# Mutations in a minibinder against an archaeal DUF433 domain-containing protein

The binder covers a largely helical surface of the DUF433 domain-containing protein from a Candidatus Woesearchaeota archaeon. Near the target's C-terminus, a strip of hydrophobic side chains runs between charged residues, and a segment from earlier in the chain lies alongside it.

Target sequence: MVQIVRNSRICGGKACIEGTRIRVIDVIERYKILNESPEDIAEGFAIDIDAVFAAISYYYKHVSEIKNEIDQDKEFVKRMRKELVHAT

Starting 68-residue minibinder: SEEERKEIKAFLRTALRLVDDLLAKTDDEERRAFLNQAKSRLKKMIKNEGRNVSIFMLIYLKPEVEAQ

Computed backbone of the complex, before any changes:
């Protein structure tokens, strides 16, 4: 059975698929925002489809926490854009 | 696709170079902390062959970096 774990050494304490460096937010961004199928997500990350469904199930049990992590990722990227575009 | 992943890796390497350039000329502690975090994340994405790149990086950052 695929497990979702939080380990500060692996994913900075973010929820991730055990044995991988793939975070739950990595799966959910593709599933909810890009509307990719679970099958295409599994192929794209080179993981078993069971792991994709485990991440999706975890999301629906932890909606507020995972939505907050997605918002933080978006804000991080917005800051990178501001820094890198202005530098040139 | 393999072509798309090749383009993503090229983007990541360019972004990493830009981050390093900024680190060489930035003294502000908060900005340096952010840039080091960005550097760490970019290196991990390159190591993972660009498979776990944030969709926000692909939508908002990649086009701007490539336009340069």
């Amino acid at each position: 059975m695929v497990q979702i774990v939080r380990n500060s050494r692996i994913c900075g304490g973010k929820a991730c698929i055990e044995g991988t460096r793939i975070r739950v937010i990595d799966v959910i961004e593709r599933y909810k925002i890009l509307n990719e199928s679970p099958e295409d997500i599994a192929e794209g990350f080179a993981i078993d489809i069971d792991a994709v469904f485990a991440a999706i199930s975890y999301y629906y049990k932890h909606v507020s926490e995972i939505k907050n992590e997605i918002d933080q990722d978006k804000e991080f990227v917005k800051r990178m854009r501001k820094e890198l575009v202005h530098a040139t | 696709s393999e072509e798309e992943r090749k383009e993503i890796k090229a983007f990541l390497r360019t972004a990493l170079r830009l981050v390093d350039d900024l680190l060489a000329k930035t003294d502000d502690e908060e900005r340096r902390a952010f840039l080091n975090q960005a550097k760490s994340r970019l290196k991990k994405m390159i190591k993972n062959e660009g498979r776990n790149v944030s969709i926000f990086m692909l939508i908002y950052l990649k086009p701007e970096v490539e336009a340069q």

Binder helix 2 lies across target Phe76 and Met80, helix 1 touches target Glu83 and Leu84, and helix 3 runs from target Ile33 past Val77 to Val85. All structures here are predictions, and every effect on binding comes from calculation rather than experiment. Each trial mutates the running best, initially the starting design, and is compared with it. Residues belong to the binder unless introduced as the target's.

## Trial 1: glutamate 30 to tyrosine, asparagine 52 to isoleucine, glutamine 68 to tryptophan

Glu30 forms a salt bridge with target Arg79. Asn52 grazes target Arg21, Asp26 and Phe45, and Gln68 brushes target Leu84 and Val85.

Predicted binding is essentially unchanged, and the starting design stays. Ile52 rests against target Ile22 and Phe45, and Trp68 against target Leu84 and Thr88, but Tyr30 gives up the salt bridge. The gains and the loss may cancel.

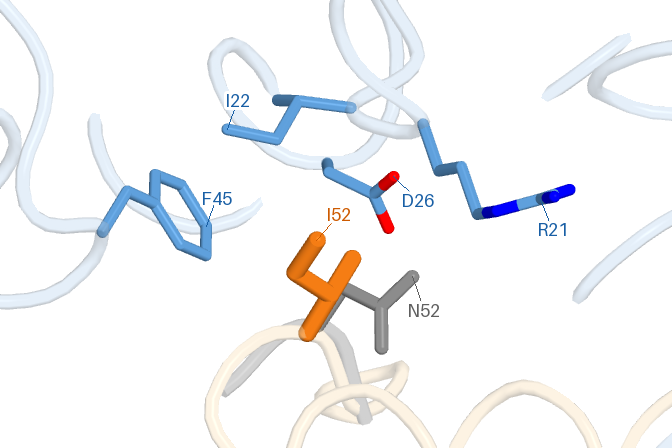
Asparagine 52 to isoleucine near target Arg21, Ile22, Asp26 and Phe45, with the old side chain gray, the new one orange and target residues blue. Throughout, dashed lines are the polar contacts of just the one model drawn; the discussion ignores those that don't recur across predictions.

## Trial 2: valine 19 to alanine, phenylalanine 34 to leucine

Val19 contacts target Leu84, while Phe34 spans target Phe76, Arg79, Met80 and Glu83.

The variant ranks about level with the running best and is not kept. Ala19 hardly reaches target Leu84, and Leu34 loses target Met80 but retains its other partners. Contacts shift elsewhere, including a new backbone hydrogen bond from Val53 to target Arg30, which may compensate.

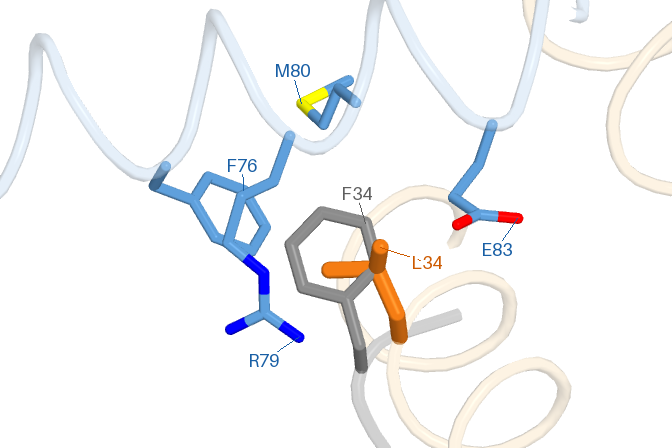
Phenylalanine 34 to leucine beside target Phe76, Arg79, Met80 and Glu83.

## Trial 3: phenylalanine 34 to methionine, leucine 61 to lysine, valine 65 to serine

Phe34 covers the patch around target Phe76. On helix 3, Leu61 sits against target Met80, Arg81 and Leu84, and Val65 skims target Leu84.

The modelled interface deteriorates sharply, leaving no reliable placement of the binder, and the mutations are discarded. A lysine charge on the hydrophobic strip is a plausible cause, although the other mutations may contribute.

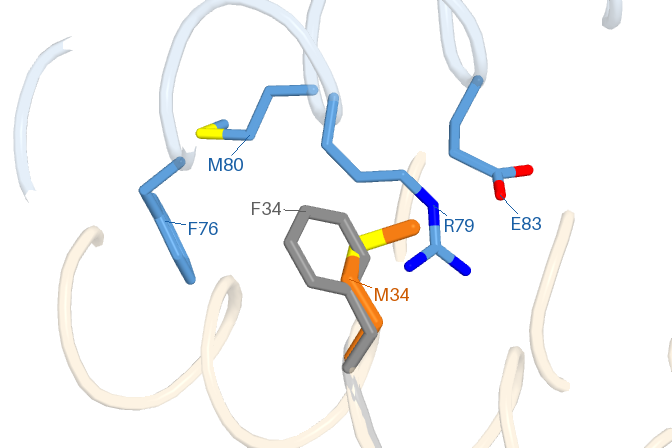
Phenylalanine 34 to methionine, overlaid on the earlier design's pose, with target Phe76, Arg79, Met80 and Glu83.

## Trial 4: phenylalanine 34 to glutamine, arginine 51 to isoleucine, phenylalanine 56 to aspartate

Phe34 lies on the hydrophobic strip, and Arg51 hydrogen-bonds to the backbone of target Gly44. Phe56 nestles among target Glu29, Ile33, Ile70, Asp73, Lys74 and Val77.

By the model, this variant is far less likely to bind, and it is dropped. Its position on the target is too uncertain to assign contacts. Losing both rings probably removes much nonpolar packing, and Asp56 could be repelled by target Glu29 and Asp73.

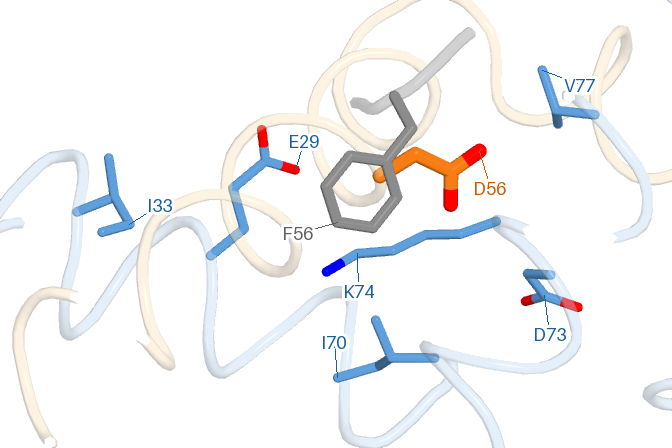
Phenylalanine 56 to aspartate with target Glu29, Ile33, Ile70, Asp73, Lys74 and Val77.

## Trial 5: leucine 22 to valine, isoleucine 55 to leucine

Leu22 leans on target Glu83 and Leu84, and Ile55 on target Glu29, Ile33 and Leu34.

The two designs perform similarly in silico, so the running best stands. Leu55 keeps the same partners, as might be expected of an isomer, while the shorter Val22 nearly loses contact. New packing of Leu35 against target Glu83 may fill in.

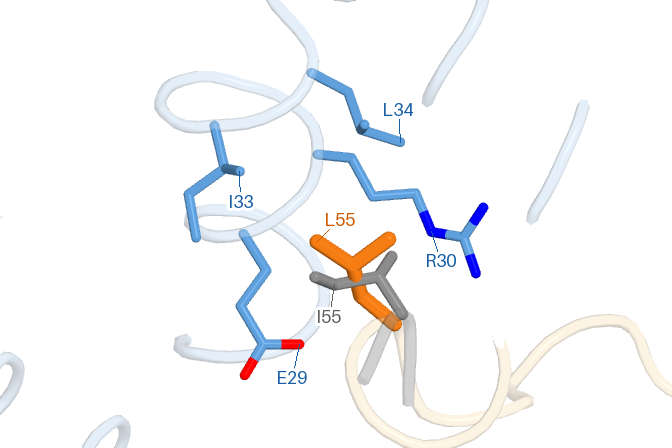
Isoleucine 55 to leucine beside target Glu29, Arg30, Ile33 and Leu34.

## Trial 6: arginine 31 to phenylalanine, phenylalanine 34 to leucine

Arg31 makes a salt bridge with target Glu83, at the edge of the patch that Phe34 covers.

There is no appreciable change in predicted binding, and neither mutation is retained. Phe31 now lies against target Glu83, and Leu34 reaches only target Phe76 and Arg79. The salt bridge appears replaceable, perhaps helped by new contacts from Val53 and Ile55 to target Arg30.

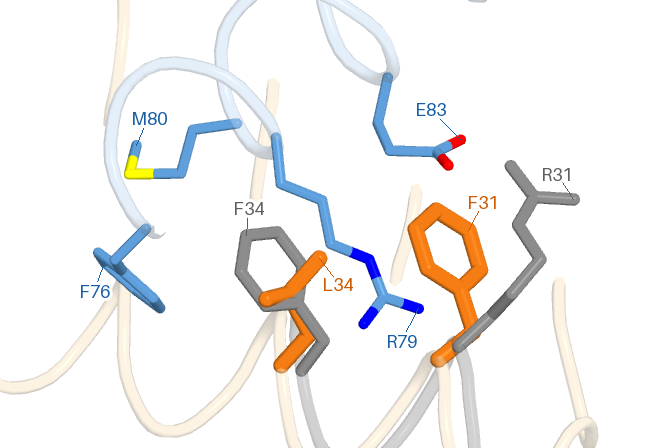
Phenylalanine 34 to leucine and arginine 31 to phenylalanine with target Phe76, Arg79, Met80 and Glu83.

## Trial 7: phenylalanine 34 to glutamine, arginine 41 to methionine

Phe34 and Arg41 both touch target Phe76. Arg41 also forms a salt bridge with target Asp73, close to the like charge of target Arg23.

This variant ranks lower and is set aside. Gln34 only grazes target Arg79 and Glu83, while Met41 keeps target Phe76 without the salt bridge. Ala38 and Leu42 also lose contacts, suggesting that helix 2 sits less snugly.

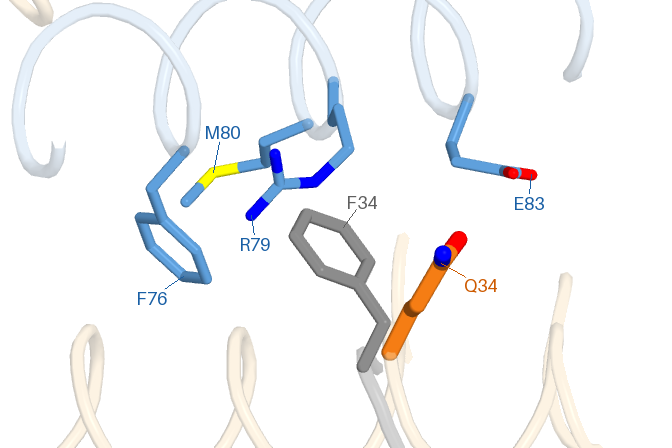
Phenylalanine 34 to glutamine near target Phe76, Arg79, Met80 and Glu83.

## Trial 8: phenylalanine 56 to histidine

Phe56 occupies a pocket formed by target Ile33, Ile70 and Val77 and their charged neighbours.

Predicted binding is reduced, so phenylalanine stays. His56 hydrogen-bonds to target Glu29 and still contacts target Lys74 and Val77, but loses target Ile33, Ile70 and Asp73. This single mutation suggests that nonpolar packing here is worth more than the added hydrogen bond.

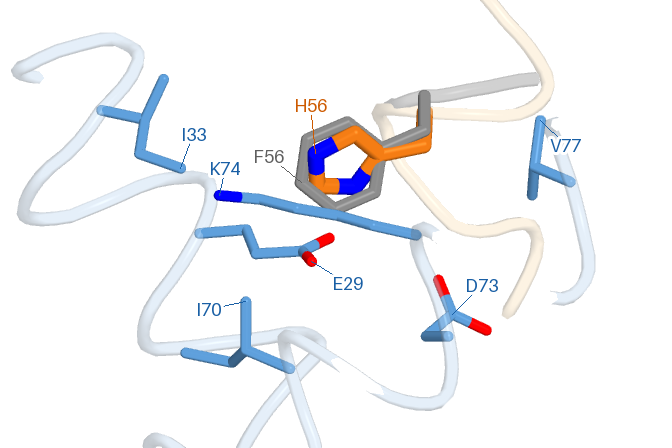
Phenylalanine 56 to histidine among target Glu29, Ile33, Ile70, Asp73, Lys74 and Val77.

## Trial 9: lysine 47 to glutamate, valine 65 to isoleucine

Lys47 has no consistent partner on the target, and Val65 lightly touches target Leu84.

The variant outperforms the starting design in silico and becomes the running best. Glu47 forms a salt bridge with target Arg21, whereas Ile65 only brushes target Leu84 and Val85. Elsewhere, Ile55 gains target Arg30 and Leu61 loses target Leu84. The new charge pair is the likelier explanation, though neither mutation is tested alone.

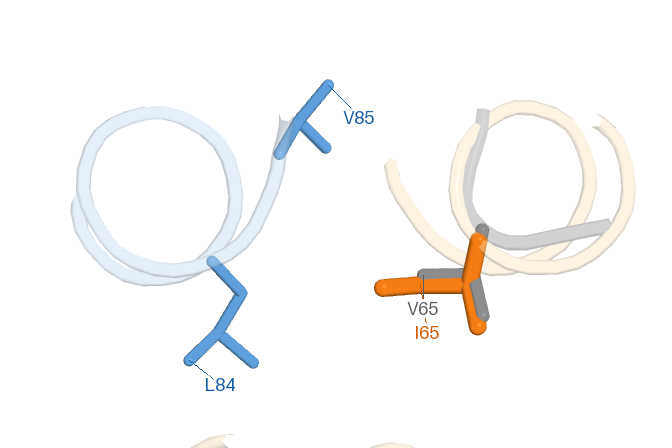
Valine 65 to isoleucine beside target Leu84 and Val85.

## Trial 10: leucine 18 to glutamate, lysine 25 to aspartate, valine 53 to phenylalanine

Leu18 rests on target Leu84, Lys25 makes no lasting contact, and Val53 has a backbone hydrogen bond to target Arg30.

The modelled interface deteriorates, and the mutations are rejected. Phe53 preserves the backbone bond and Asp25 remains unengaged, but Glu18 scarcely reaches target Leu84 and Thr88. Lost packing or the extra negative charge on helix 1 may be responsible.

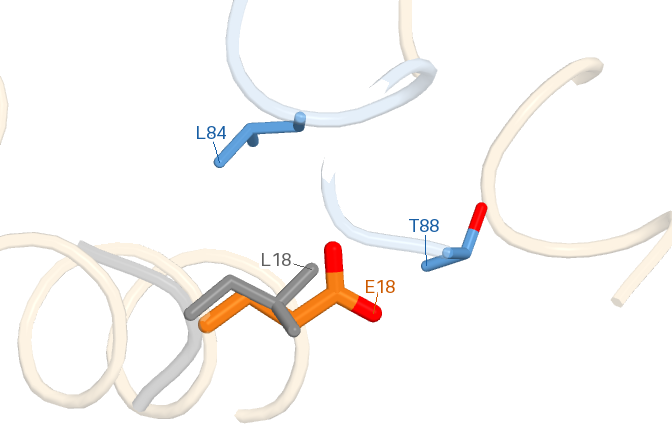
Leucine 18 to glutamate near target Leu84 and Thr88.

## Trial 11: isoleucine 55 to valine

Ile55, at the start of helix 3, contacts target Glu29, Arg30, Ile33 and Leu34.

Predicted binding is improved, and Val55 is carried forward. It keeps all these partners except target Ile33 and adds none, so the contacts do not explain the gain. The smaller branched side chain may simply fit more easily.

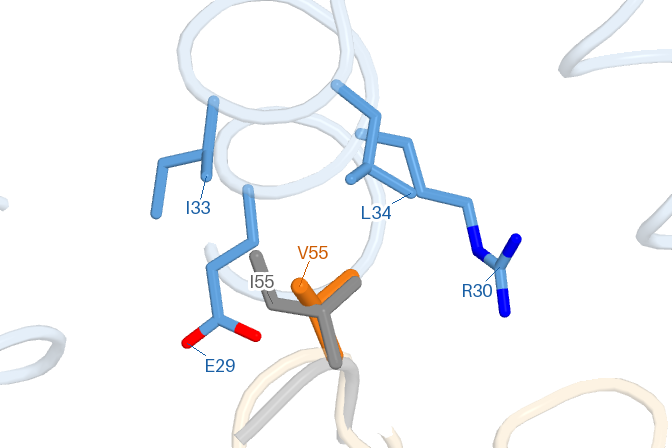
Isoleucine 55 to valine with target Glu29, Arg30, Ile33 and Leu34.

## Trial 12: glutamate 30 to methionine, glutamate 47 to tyrosine, methionine 57 to glutamine

Glu30 and Glu47 pair with target Arg79 and Arg21, respectively. Met57 lies against target Val77 and Met80.

The model rates this design less likely to bind, and it is not adopted. Met30 and Tyr47 find no stable partners, and Gln57 retains only target Val77. Because the Glu30 bridge disappears without a net penalty in trials 1 and 2, positions 47 and 57 are the stronger suspects.

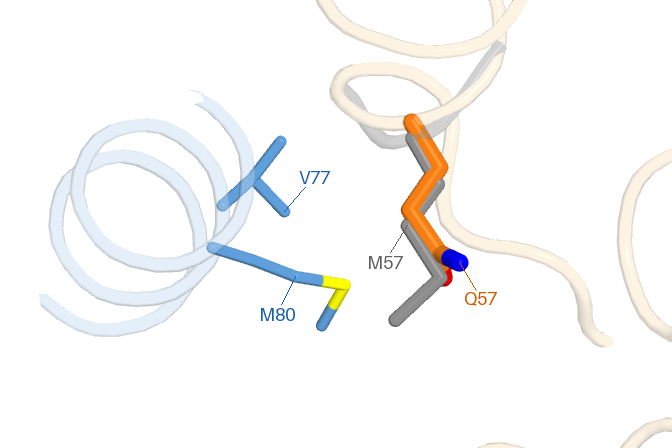
Methionine 57 to glutamine beside target Val77 and Met80.

## Trial 13: leucine 18 to lysine, glutamate 29 to proline, methionine 45 to leucine

Leu18 touches target Leu84, while the binder's Glu29 and Met45 make no persistent contact with the target.

The variant ranks higher, and all three mutations enter the running best. Lys18 still contacts target Leu84, presumably through a hydrocarbon stem longer than glutamate's. Pro29 and Leu45 stay off the interface. Asn52 gains a hydrogen bond to target Asp26 and Val55 a backbone hydrogen bond to target Glu29, while Arg51 loses its bond to target Gly44. The loop may settle differently, but no single mutation can be credited.

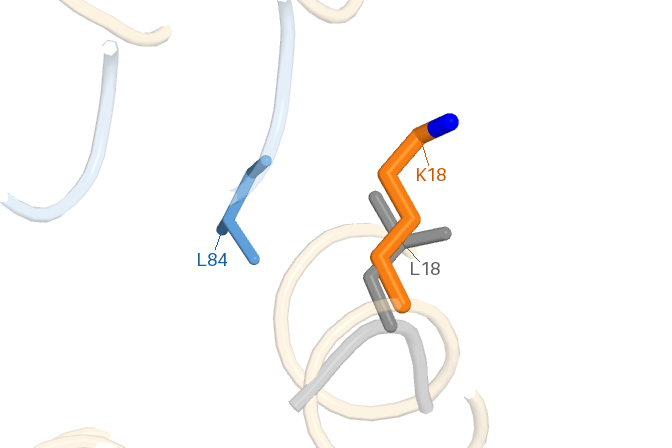
Leucine 18 to lysine next to target Leu84.

## Trial 14: valine 55 to isoleucine, glutamate 64 to isoleucine

Val55 now meets target Glu29, Arg30, Ile33 and Leu34, and Glu64 lies along target Arg81 and Val85.

This pair underperforms in silico and is discarded. Both isoleucines keep the existing contacts, but Lys18 and Val19 lose target Leu84, and Phe56 loses target Ile33. The result agrees with the earlier preference for Val55, though removing a negative charge beside target Arg81 may also matter.

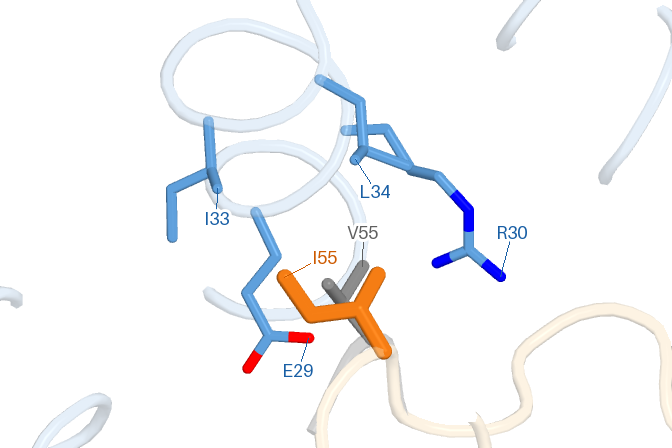
Valine 55 to isoleucine near target Glu29, Arg30, Ile33 and Leu34.

## Trial 15: phenylalanine 34 to tyrosine, isoleucine 65 to lysine

Phe34 still spans target Phe76, Arg79, Met80 and Glu83, and Ile65 now rests on target Val85.

Predicted binding is reduced, leaving the running best in place. Tyr34 hydrogen-bonds to the backbone of target Phe76 and Met80 but loses target Glu83, and Lys65 disengages. Val19, Ala38 and Arg41 also lose packing. Accommodating the hydroxyl may disturb the fit, or the lost nonpolar contact at 65 may be the cost.

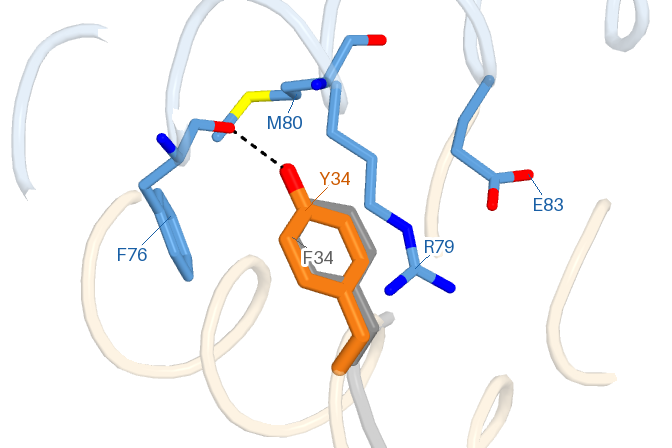
Phenylalanine 34 to tyrosine with target Phe76, Arg79, Met80 and Glu83.

## Trial 16: glutamate 30 to aspartate, phenylalanine 34 to isoleucine, isoleucine 59 to lysine

Glu30 pairs with target Arg79, part of the patch under Phe34, and Ile59 skims target Ile33.

The ranking is about the same, and the mutations are not kept. Asp30 hardly reaches target Arg79, Ile34 contacts only that residue, and Lys59 has no regular partner. Arg41 also loses its salt bridge to target Asp73. Despite some new packing elsewhere, the contacts do not readily explain this tolerance.

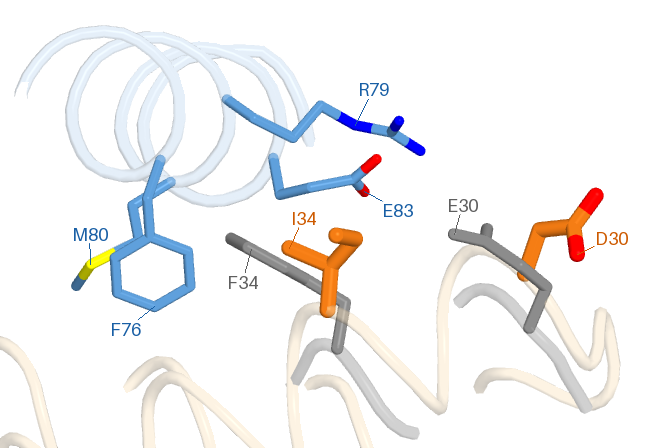
Phenylalanine 34 to isoleucine and glutamate 30 to aspartate beside target Phe76, Arg79, Met80 and Glu83.

## The final design and what the predictions favor

The overall best comes from trial 13 and ranks far higher than the start, with a confidently predicted interface. It carries Lys18, Pro29, Leu45, Glu47, Val55 and Ile65.

Final sequence: SEEERKEIKAFLRTALRKVDDLLAKTDDPERRAFLNQAKSRLKKLIENEGRNVSVFMLIYLKPEIEAQ

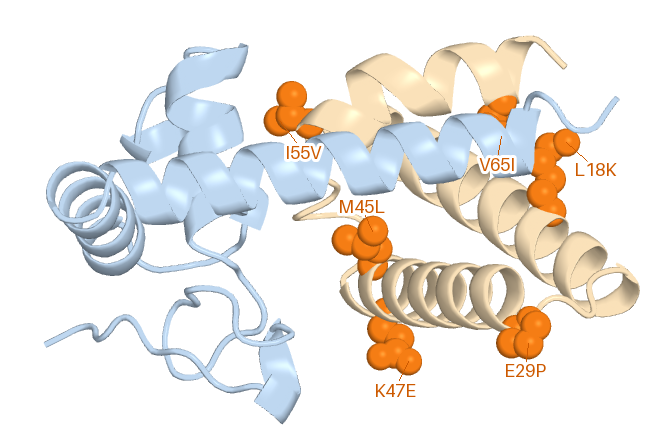
The final complex, with the target pale blue, the binder pale orange and side chains that differ from the start as orange spheres.

The predictions favor a nonpolar centre: phenylalanine at 56 among target Ile33, Ile70 and Val77, a compact valine at 55, and Met57 and Leu61 against target Met80. Position 34 suits a hydrophobic side chain, with leucine and isoleucine tolerated in place of phenylalanine in the combinations tried.

At the rim, the favored design places Glu47 opposite target Arg21, Glu64 beside target Arg81, Ile65 on target Val85 and Lys18 on target Leu84. Residues 52 to 55 hydrogen-bond to target Asp26, Glu29, Arg30 and Asp73. The salt bridges from positions 30 and 31 appear more dispensable.

The predictions disfavor polar replacements in the centre, most directly histidine at 56. Aspartate at 56, glutamine or tyrosine at 34, glutamine at 57, lysine at 61 or 65, and glutamate at 18 also occur in lower-ranked designs, though always with other mutations. On this surface, the modelled interface benefits most when hydrophobic packing is preserved and polar partners are matched around its edge.